The starting design is an 83-residue helical minibinder modelled against a helix-turn-helix transcriptional regulator from Streptomyces. All structures and binding effects described here come from computation, and none from experiment.

Target sequence: MNRPPFSPDTARSARQDLGLSPHQVAEQMNACGVVVDIPLVHAWEAGEYRPTEDELFAIADVLWCRTKDLMGIESPRTLAEHRLVRQFSTDRLARSIGMDTARYERAEETNSWSGDGQQTSALLRVLDLTPLRLAQATGRPVAPQPAVPRQSRSTWSRGGPR

Starting binder sequence: MREELRELAKESGSEKAIEQNPIMRRKIREYVDNGEFDELEEGFKEFLNSEEFADKLIKLFEKYDFPEGVEFVKRFKKKYFNQ

Computed backbone of the complex, before any changes:
Amino acid sequence: MNRPPFSPDTARSARQDLGLSPHQVAEQMNACGVVVDIPLVHAWEAGEYRPTEDELFAIADVLWCRTKDLMGIESPRTLAEHRLVRQFSTDRLARSIGMDTARYERAEETNSWSGDGQQTSALLRVLDLTPLRLAQATGRPVAPQPAVPRQSRSTWSRGGPR
Amino acid sequence: MREELRELAKESGSEKAIEQNPIMRRKIREYVDNGEFDELEEGFKEFLNSEEFADKLIKLFEKYDFPEGVEFVKRFKKKYFNQ
């Protein structure tokens, strides 16, 4: 049950720029269907707690800021980070690519990718990844993965995943 | 689109009002994920009545890494502005 990286300063600044109180943030998150109380918002901004994934996504929506900025990262480096900046839960992503959720979660935990060709193509499309970026995110070269194109550039140069 | 989003969009026809709507991104994402484009388009019909505004909204959604919103507005433009 990992909690994503979180930048309390970024969240506080974004909230203050909108003129919102912590109370108003909690109200708006609850309106989005994410149950939060006011002390929890204070705890996030104080750095005492990190939001869960769904809480993080709702904070980004309420404060109208990029999820990666709230995570304090310049660019995603792992498969989990690529998923998080696009606001996918593991269950939603697994369904979108036709993979069992537990199997997808193990891919993130082991930093390795074992999806078939259709699952790989869907993953690249949904997360806007190239095969190279997927290999980088999993710490392994793409070849000789059977679910990834054998030619690393010709498929990727068609304006993104296809 | 749900009545709630329609009412908020009606209060302003502007990029700023949509930018300041705290639940709009989650609502758009929900509808797109469920393939409910017709309902979403109906709710936005009165406010996406300018190709210029639609283009501004696409740029906003791209800036904030919101591909579901980009997909929706591009589909709307193609259907209603022949783009």

Helix 3 of the binder lies across the middle of the site, where its Arg25, Arg26 and Arg29 all form salt bridges with the target's Asp61. On one side, the binder's Pro22 and Ile23 rest against target residues Gln28, Ala31, Cys32 and Val62, while its Glu19, Leu60, Phe61 and Tyr64 gather around the target's Trp64. On the other, the binder's Asp33 and Glu68 pair with the target's Arg92. Each mutant is built on and compared with the reference, the best design up to that point, which is initially the starting design.

## Mutant 1: E68K

With E68K, predicted binding is much weaker. In the reference, Glu68 on binder helix 6 forms a salt bridge with the target's Arg92. The mutant cannot be placed reliably on the target, so its contacts are unknown, but reversing the charge probably turns that attraction into repulsion. The swap is dropped.

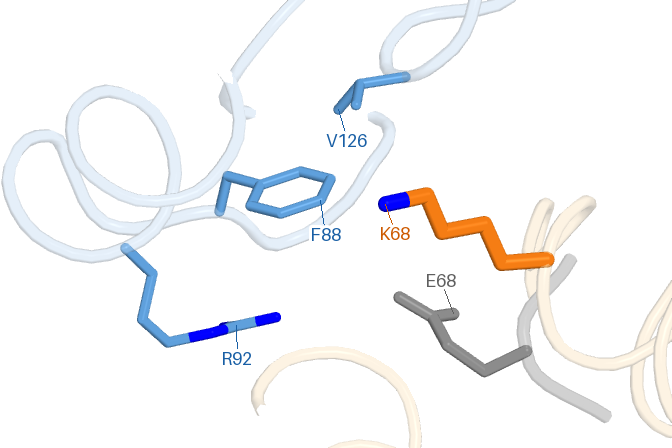
E68K near the target's Phe88, Arg92 and Val126, with the old side chain in gray, the new one in orange and target residues in blue. The close-ups each come from a single predicted structure, whose polar contacts are dashed; only those that persist from model to model count as bonds in the text.

## Mutant 2: R29Y

R29Y makes predicted binding far weaker. Arg29, on binder helix 3, pairs with the target's Asp61, hydrogen bonds to Gln87 and lies against Arg92 despite their like charges. Tyrosine would relieve that repulsion but cannot keep the salt bridge, which may be the greater cost. No dependable binding mode emerges, and Arg29 stays.

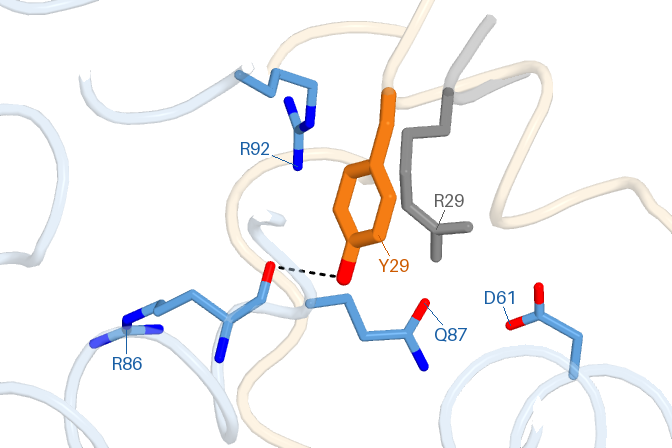
R29Y beside the target's Asp61, Arg86, Gln87 and Arg92.

## Mutant 3: R29P

Predicted binding is also much weaker with R29P, and the binder's position is again uncertain. Proline offers nothing to replace the arginine's bonds to the target's Asp61 and Gln87, and it may distort helix 3. Both replacements remove the positive charge, which suggests a shared cause. The reference is unchanged.

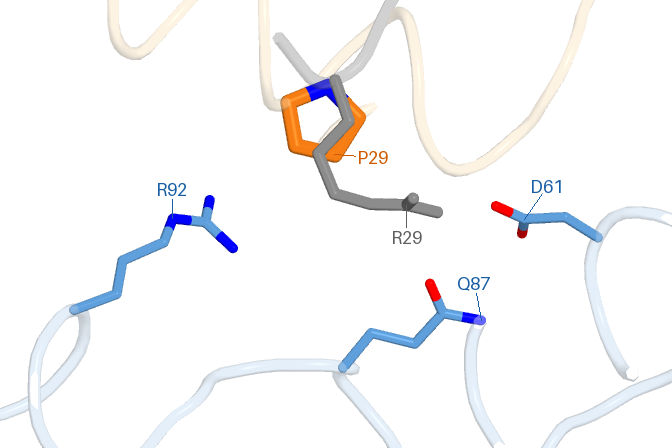
R29P with the target's Asp61, Gln87 and Arg92.

## Mutant 4: E19A+R29Y

The pair E19A+R29Y gives far weaker predicted binding. Alanine shortens a side chain on binder helix 2 that leans on the target's Trp64, while tyrosine again removes the salt bridge from position 29 to the target's Asp61. The complex has no well-defined arrangement. Since R29Y alone causes a large loss, the effect of E19A cannot be read, and neither swap is kept.

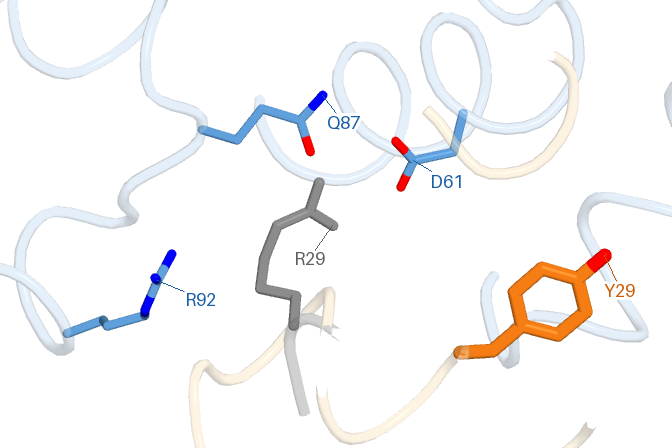
R29Y near the target's Asp61, Gln87 and Arg92, with the mutant overlaid on the reference pose.

## Mutant 5: R25T+Y64E

For R25T+Y64E, predicted binding is much weaker. The binder's Arg25 pairs with the target's Asp61, hydrogen bonds to the Ala60 backbone and touches Trp64. Tyr64, on binder helix 5, covers the target's Trp64, Cys65 and Arg66. Threonine is short and uncharged, and glutamate lacks the aromatic face, so either could be responsible. The mutant yields no trustworthy complex and is set aside.

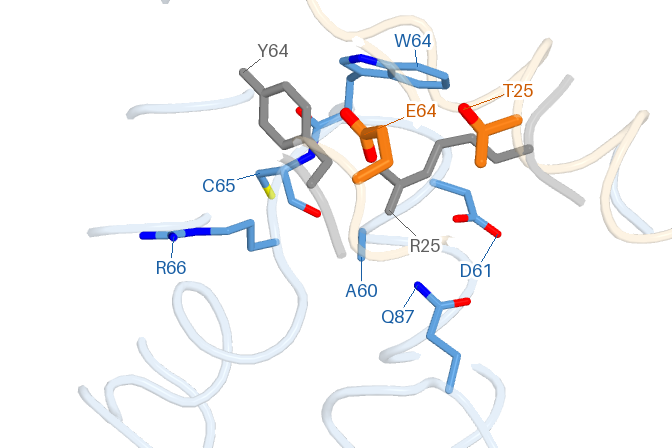
R25T+Y64E overlaid on the reference pose, with the target's Ala60, Asp61, Trp64, Cys65, Arg66 and Gln87.

## Mutant 6: R26K+D65S

R26K+D65S leads to weaker predicted binding. The binder's Arg26 lies against the target's Cys32 and Ala58 and forms salt bridges with Asp54 and Asp61. Lysine keeps the charge but lacks the broad, flat guanidinium group. Serine removes a negative charge from the binder's loop residue Asp65, which only grazes the target's Arg66 and Val85. The mutant's placement is uncertain and the two effects cannot be separated. Both swaps are dropped.

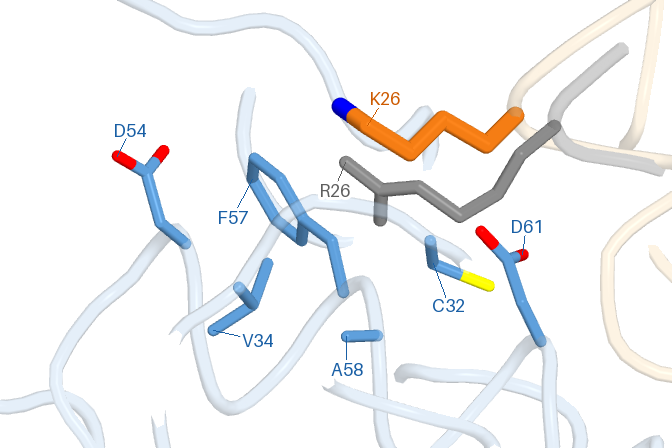
R26K among the target's Cys32, Val34, Asp54, Phe57, Ala58 and Asp61.

## Mutant 7: F37Y+D65E

With F37Y+D65E, predicted binding is stronger. Position 37, on binder helix 4, makes no lasting contact with the target as either residue. Glu65, one methylene longer than aspartate, now lies along the target's Arg66 and forms salt bridges with Arg66 and Lys68, although the binder's Tyr64 loses touch with the target's Cys65 and Arg66. The longer reach is a plausible explanation, but neither swap is tested alone. Both enter the new reference.

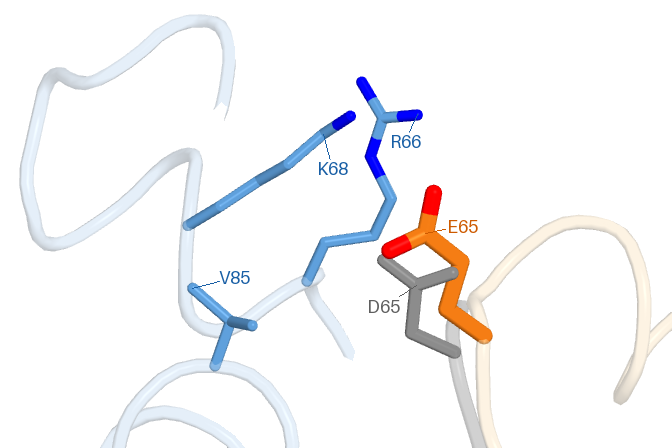
D65E facing the target's Arg66, Lys68 and Val85.

## Mutant 8: R26Y

Predicted binding is stronger with R26Y. The swap gives up salt bridges to the target's Asp54 and Asp61, but the tyrosine keeps contact with Cys32 and Asp61 and adds a hydrogen bond to the Cys32 backbone. Elsewhere, the binder's Arg25, Tyr64 and Glu65 settle against the target's Ala60, Arg66 and Lys68, respectively. With other arginines already serving Asp61, a ring that can hydrogen bond seems more useful here than another charge. This mutant becomes the reference.

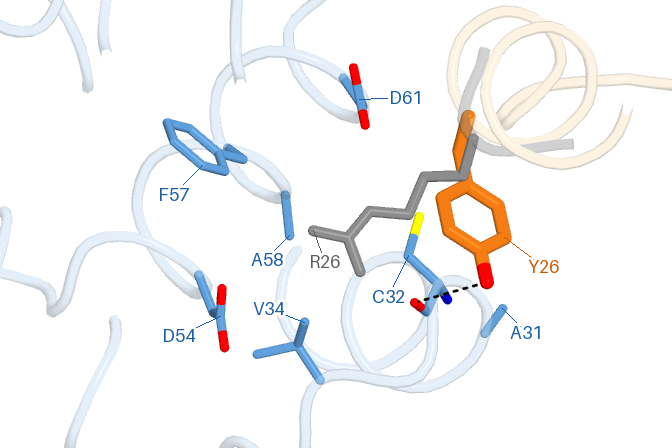
R26Y among the target's Ala31, Cys32, Val34, Asp54, Phe57, Ala58 and Asp61.

## Mutant 9: Y26L

Y26L results in weaker predicted binding. Leucine still touches the target's Cys32 but loses both the backbone hydrogen bond and the contact with Asp61. The hydrogen bonds from the binder's Pro22 to the target's Trp64 and from its Arg29 to the target's Gln87 also disappear. Hydrophobic contact alone appears not to match what tyrosine provides, and Tyr26 is retained.

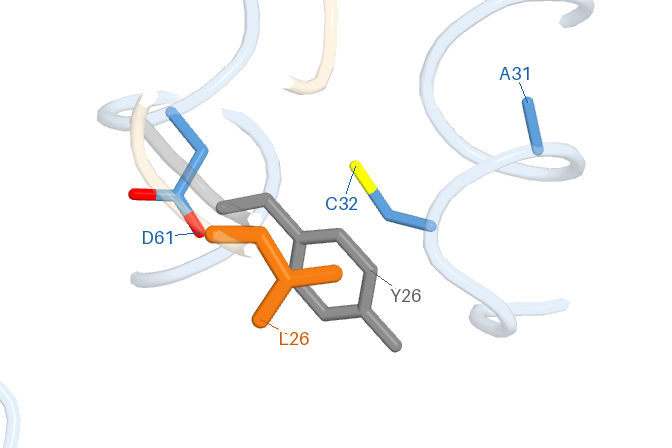
Y26L next to the target's Ala31, Cys32 and Asp61.

## Mutant 10: Y26R+D33E

Combining Y26R+D33E makes predicted binding much weaker. Arg26 recovers its salt bridges to the target's Asp54 and Asp61 but forfeits the hydrogen bond to Cys32. Glu33, on binder helix 3, keeps the pairing with the target's Arg92 and adds one with Arg95, while the binder's Arg25 and Arg29 lose contacts with the target's Gln87 and Arg92, respectively. The added salt bridges therefore do not translate into a better result. Undoing R26Y probably explains part of the loss, but the share of D33E is unknown. Neither is kept.

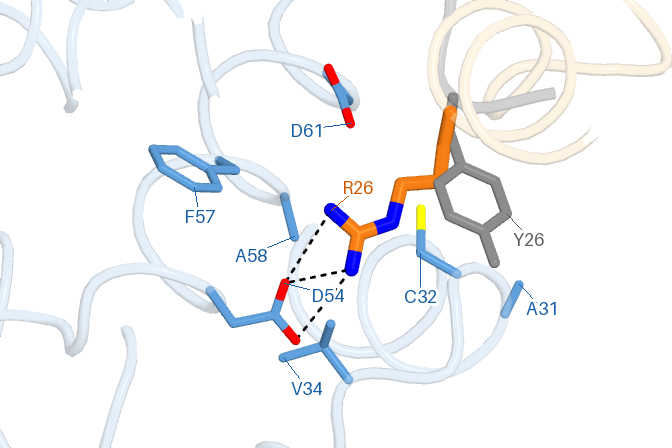
Y26R with the target's Ala31, Cys32, Val34, Asp54, Phe57, Ala58 and Asp61.

## Mutant 11: R2I+P22F

Predicted binding becomes far weaker with R2I+P22F. In the reference, Arg2 on binder helix 1 lies against the target's Leu18 and Trp64. The binder's Pro22 touches the target's Gln28 and hydrogen bonds through its backbone to Trp64. Isoleucine has less reach than arginine, and phenylalanine could crowd the site or reshape the loop before helix 3. Without a reliable complex or separate tests, the cause stays open. The reference stands.

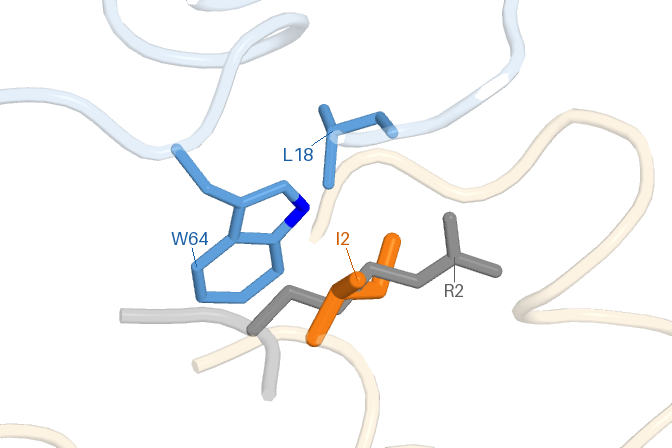
R2I beside the target's Leu18 and Trp64.

## Mutant 12: E65S

E65S on its own gives much weaker predicted binding. In the reference, the binder's Glu65 contacts the target's Arg66 and Lys68 and forms a salt bridge with the latter. Serine has neither the length nor the charge to do this, and the mutant finds no settled position. The result supports a long acidic side chain here, and Glu65 remains.

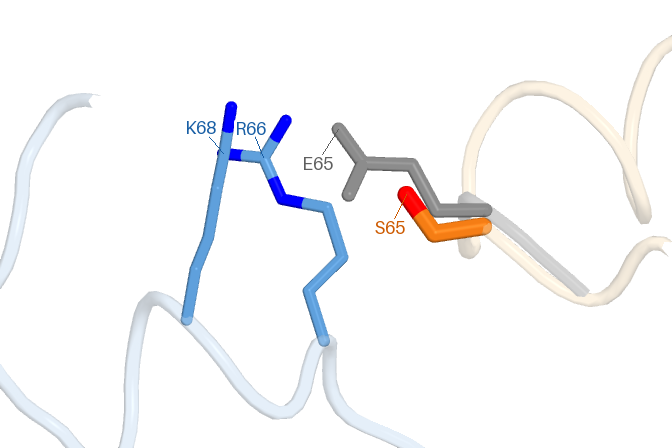
E65S near the target's Arg66 and Lys68, with the mutant overlaid on the reference pose.

## Mutant 13: I23L

With I23L, predicted binding is essentially unchanged. Leucine in this binder loop keeps the contacts with the target's Ala31 and Cys32 and also reaches Gln28, which the binder's Pro22 no longer touches. The binder's Glu65 gains a salt bridge to the target's Arg66, while its Arg29 loses contact with the target's Gln87 and Arg92. The changes may offset one another, and the patch seems to accept either isomer. Ile23 stays.

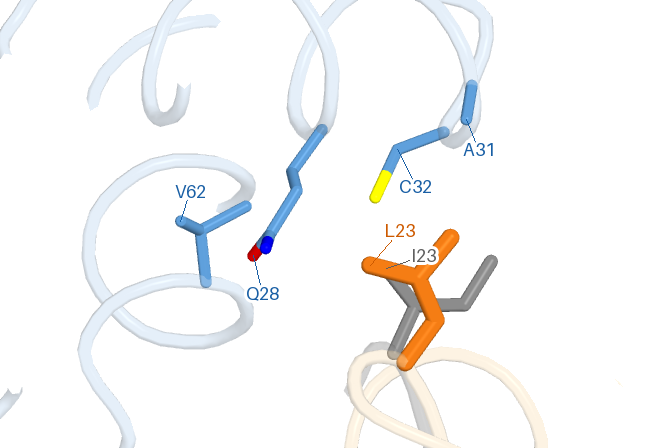
I23L against the target's Gln28, Ala31, Cys32 and Val62.

## Mutant 14: R2Y+R75Y

The pair R2Y+R75Y produces stronger predicted binding. The binder's Tyr2 touches the same target residues as the arginine did, Leu18 and Trp64, and an aromatic ring may suit these nonpolar partners better. Position 75, on binder helix 6, has no persistent target contact before or after. The binder's Ile23 gains contact with the target's Gln28, but its Glu65 lets go of the target's Lys68. These contacts do not clearly explain the gain, and neither swap can be credited alone. Both join the reference.

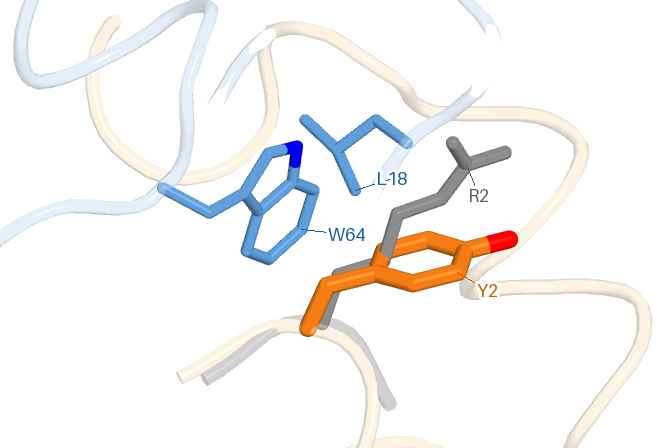
R2Y against the target's Leu18 and Trp64.

## Mutant 15: R25M

R25M leaves predicted binding far weaker. The binder's Arg25 forms a salt bridge with the target's Asp61 and hydrogen bonds to the backbone at Ala60 and Cys65. Methionine lies against Asp61 and Trp64 but makes none of these polar bonds, and the binder's Ile23 slips away from the target's Gln28 and Ala31. The guanidinium group, more than chain length, appears to anchor this position. Arg25 is retained.

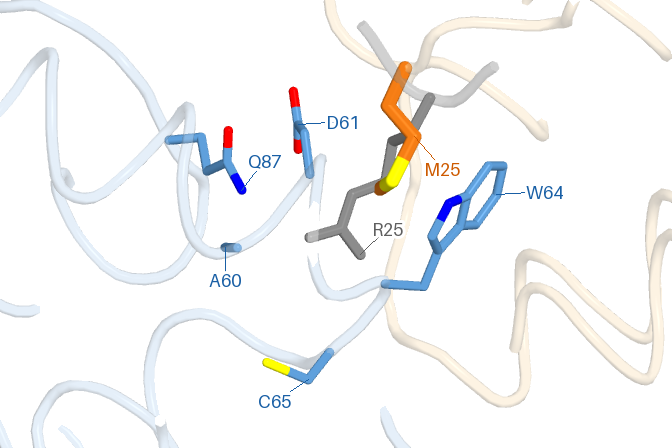
R25M with the target's Ala60, Asp61, Trp64, Cys65 and Gln87.

## Best design and target preferences

The best design overall is mutant 14, which carries R2Y+R26Y+F37Y+D65E+R75Y. Its predicted binding is much stronger than that of the starting design, and its interface is modelled with confidence.

Final binder sequence: MYEELRELAKESGSEKAIEQNPIMRYKIREYVDNGEYDELEEGFKEFLNSEEFADKLIKLFEKYEFPEGVEFVKYFKKKYFNQ

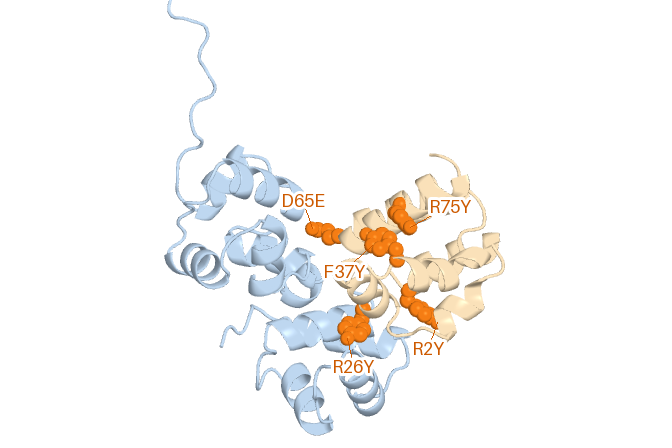
The whole final complex, with the target in pale blue, the binder in pale orange and the side chains that differ from the start as orange spheres.

The predictions favor arginines at binder positions 25 and 29, both paired with the target's Asp61 and hydrogen bonded to nearby backbone or Gln87. Between them, position 26 does best with tyrosine, which contacts the target's Cys32 and bonds to its backbone.

Toward the target's basic residues, the predictions favor acids. The binder's Asp33 and Glu68 pair with the target's Arg92, and Asp33 also reaches Arg95. Glutamate is preferred at binder position 65, although its partner shifts between models and is the target's Arg86 in the final one. Nonpolar contacts complete the interface: the binder's Met1, Tyr2, Leu5 and Met24 surround the target's Trp64, and isoleucine or leucine at binder position 23 covers the target's Ala31 and Cys32.

The predictions argue against uncharged replacements at binder positions 25 and 29, lysine at 68, serine at 65, and trading Tyr26 for leucine or arginine, even where the trade adds salt bridges.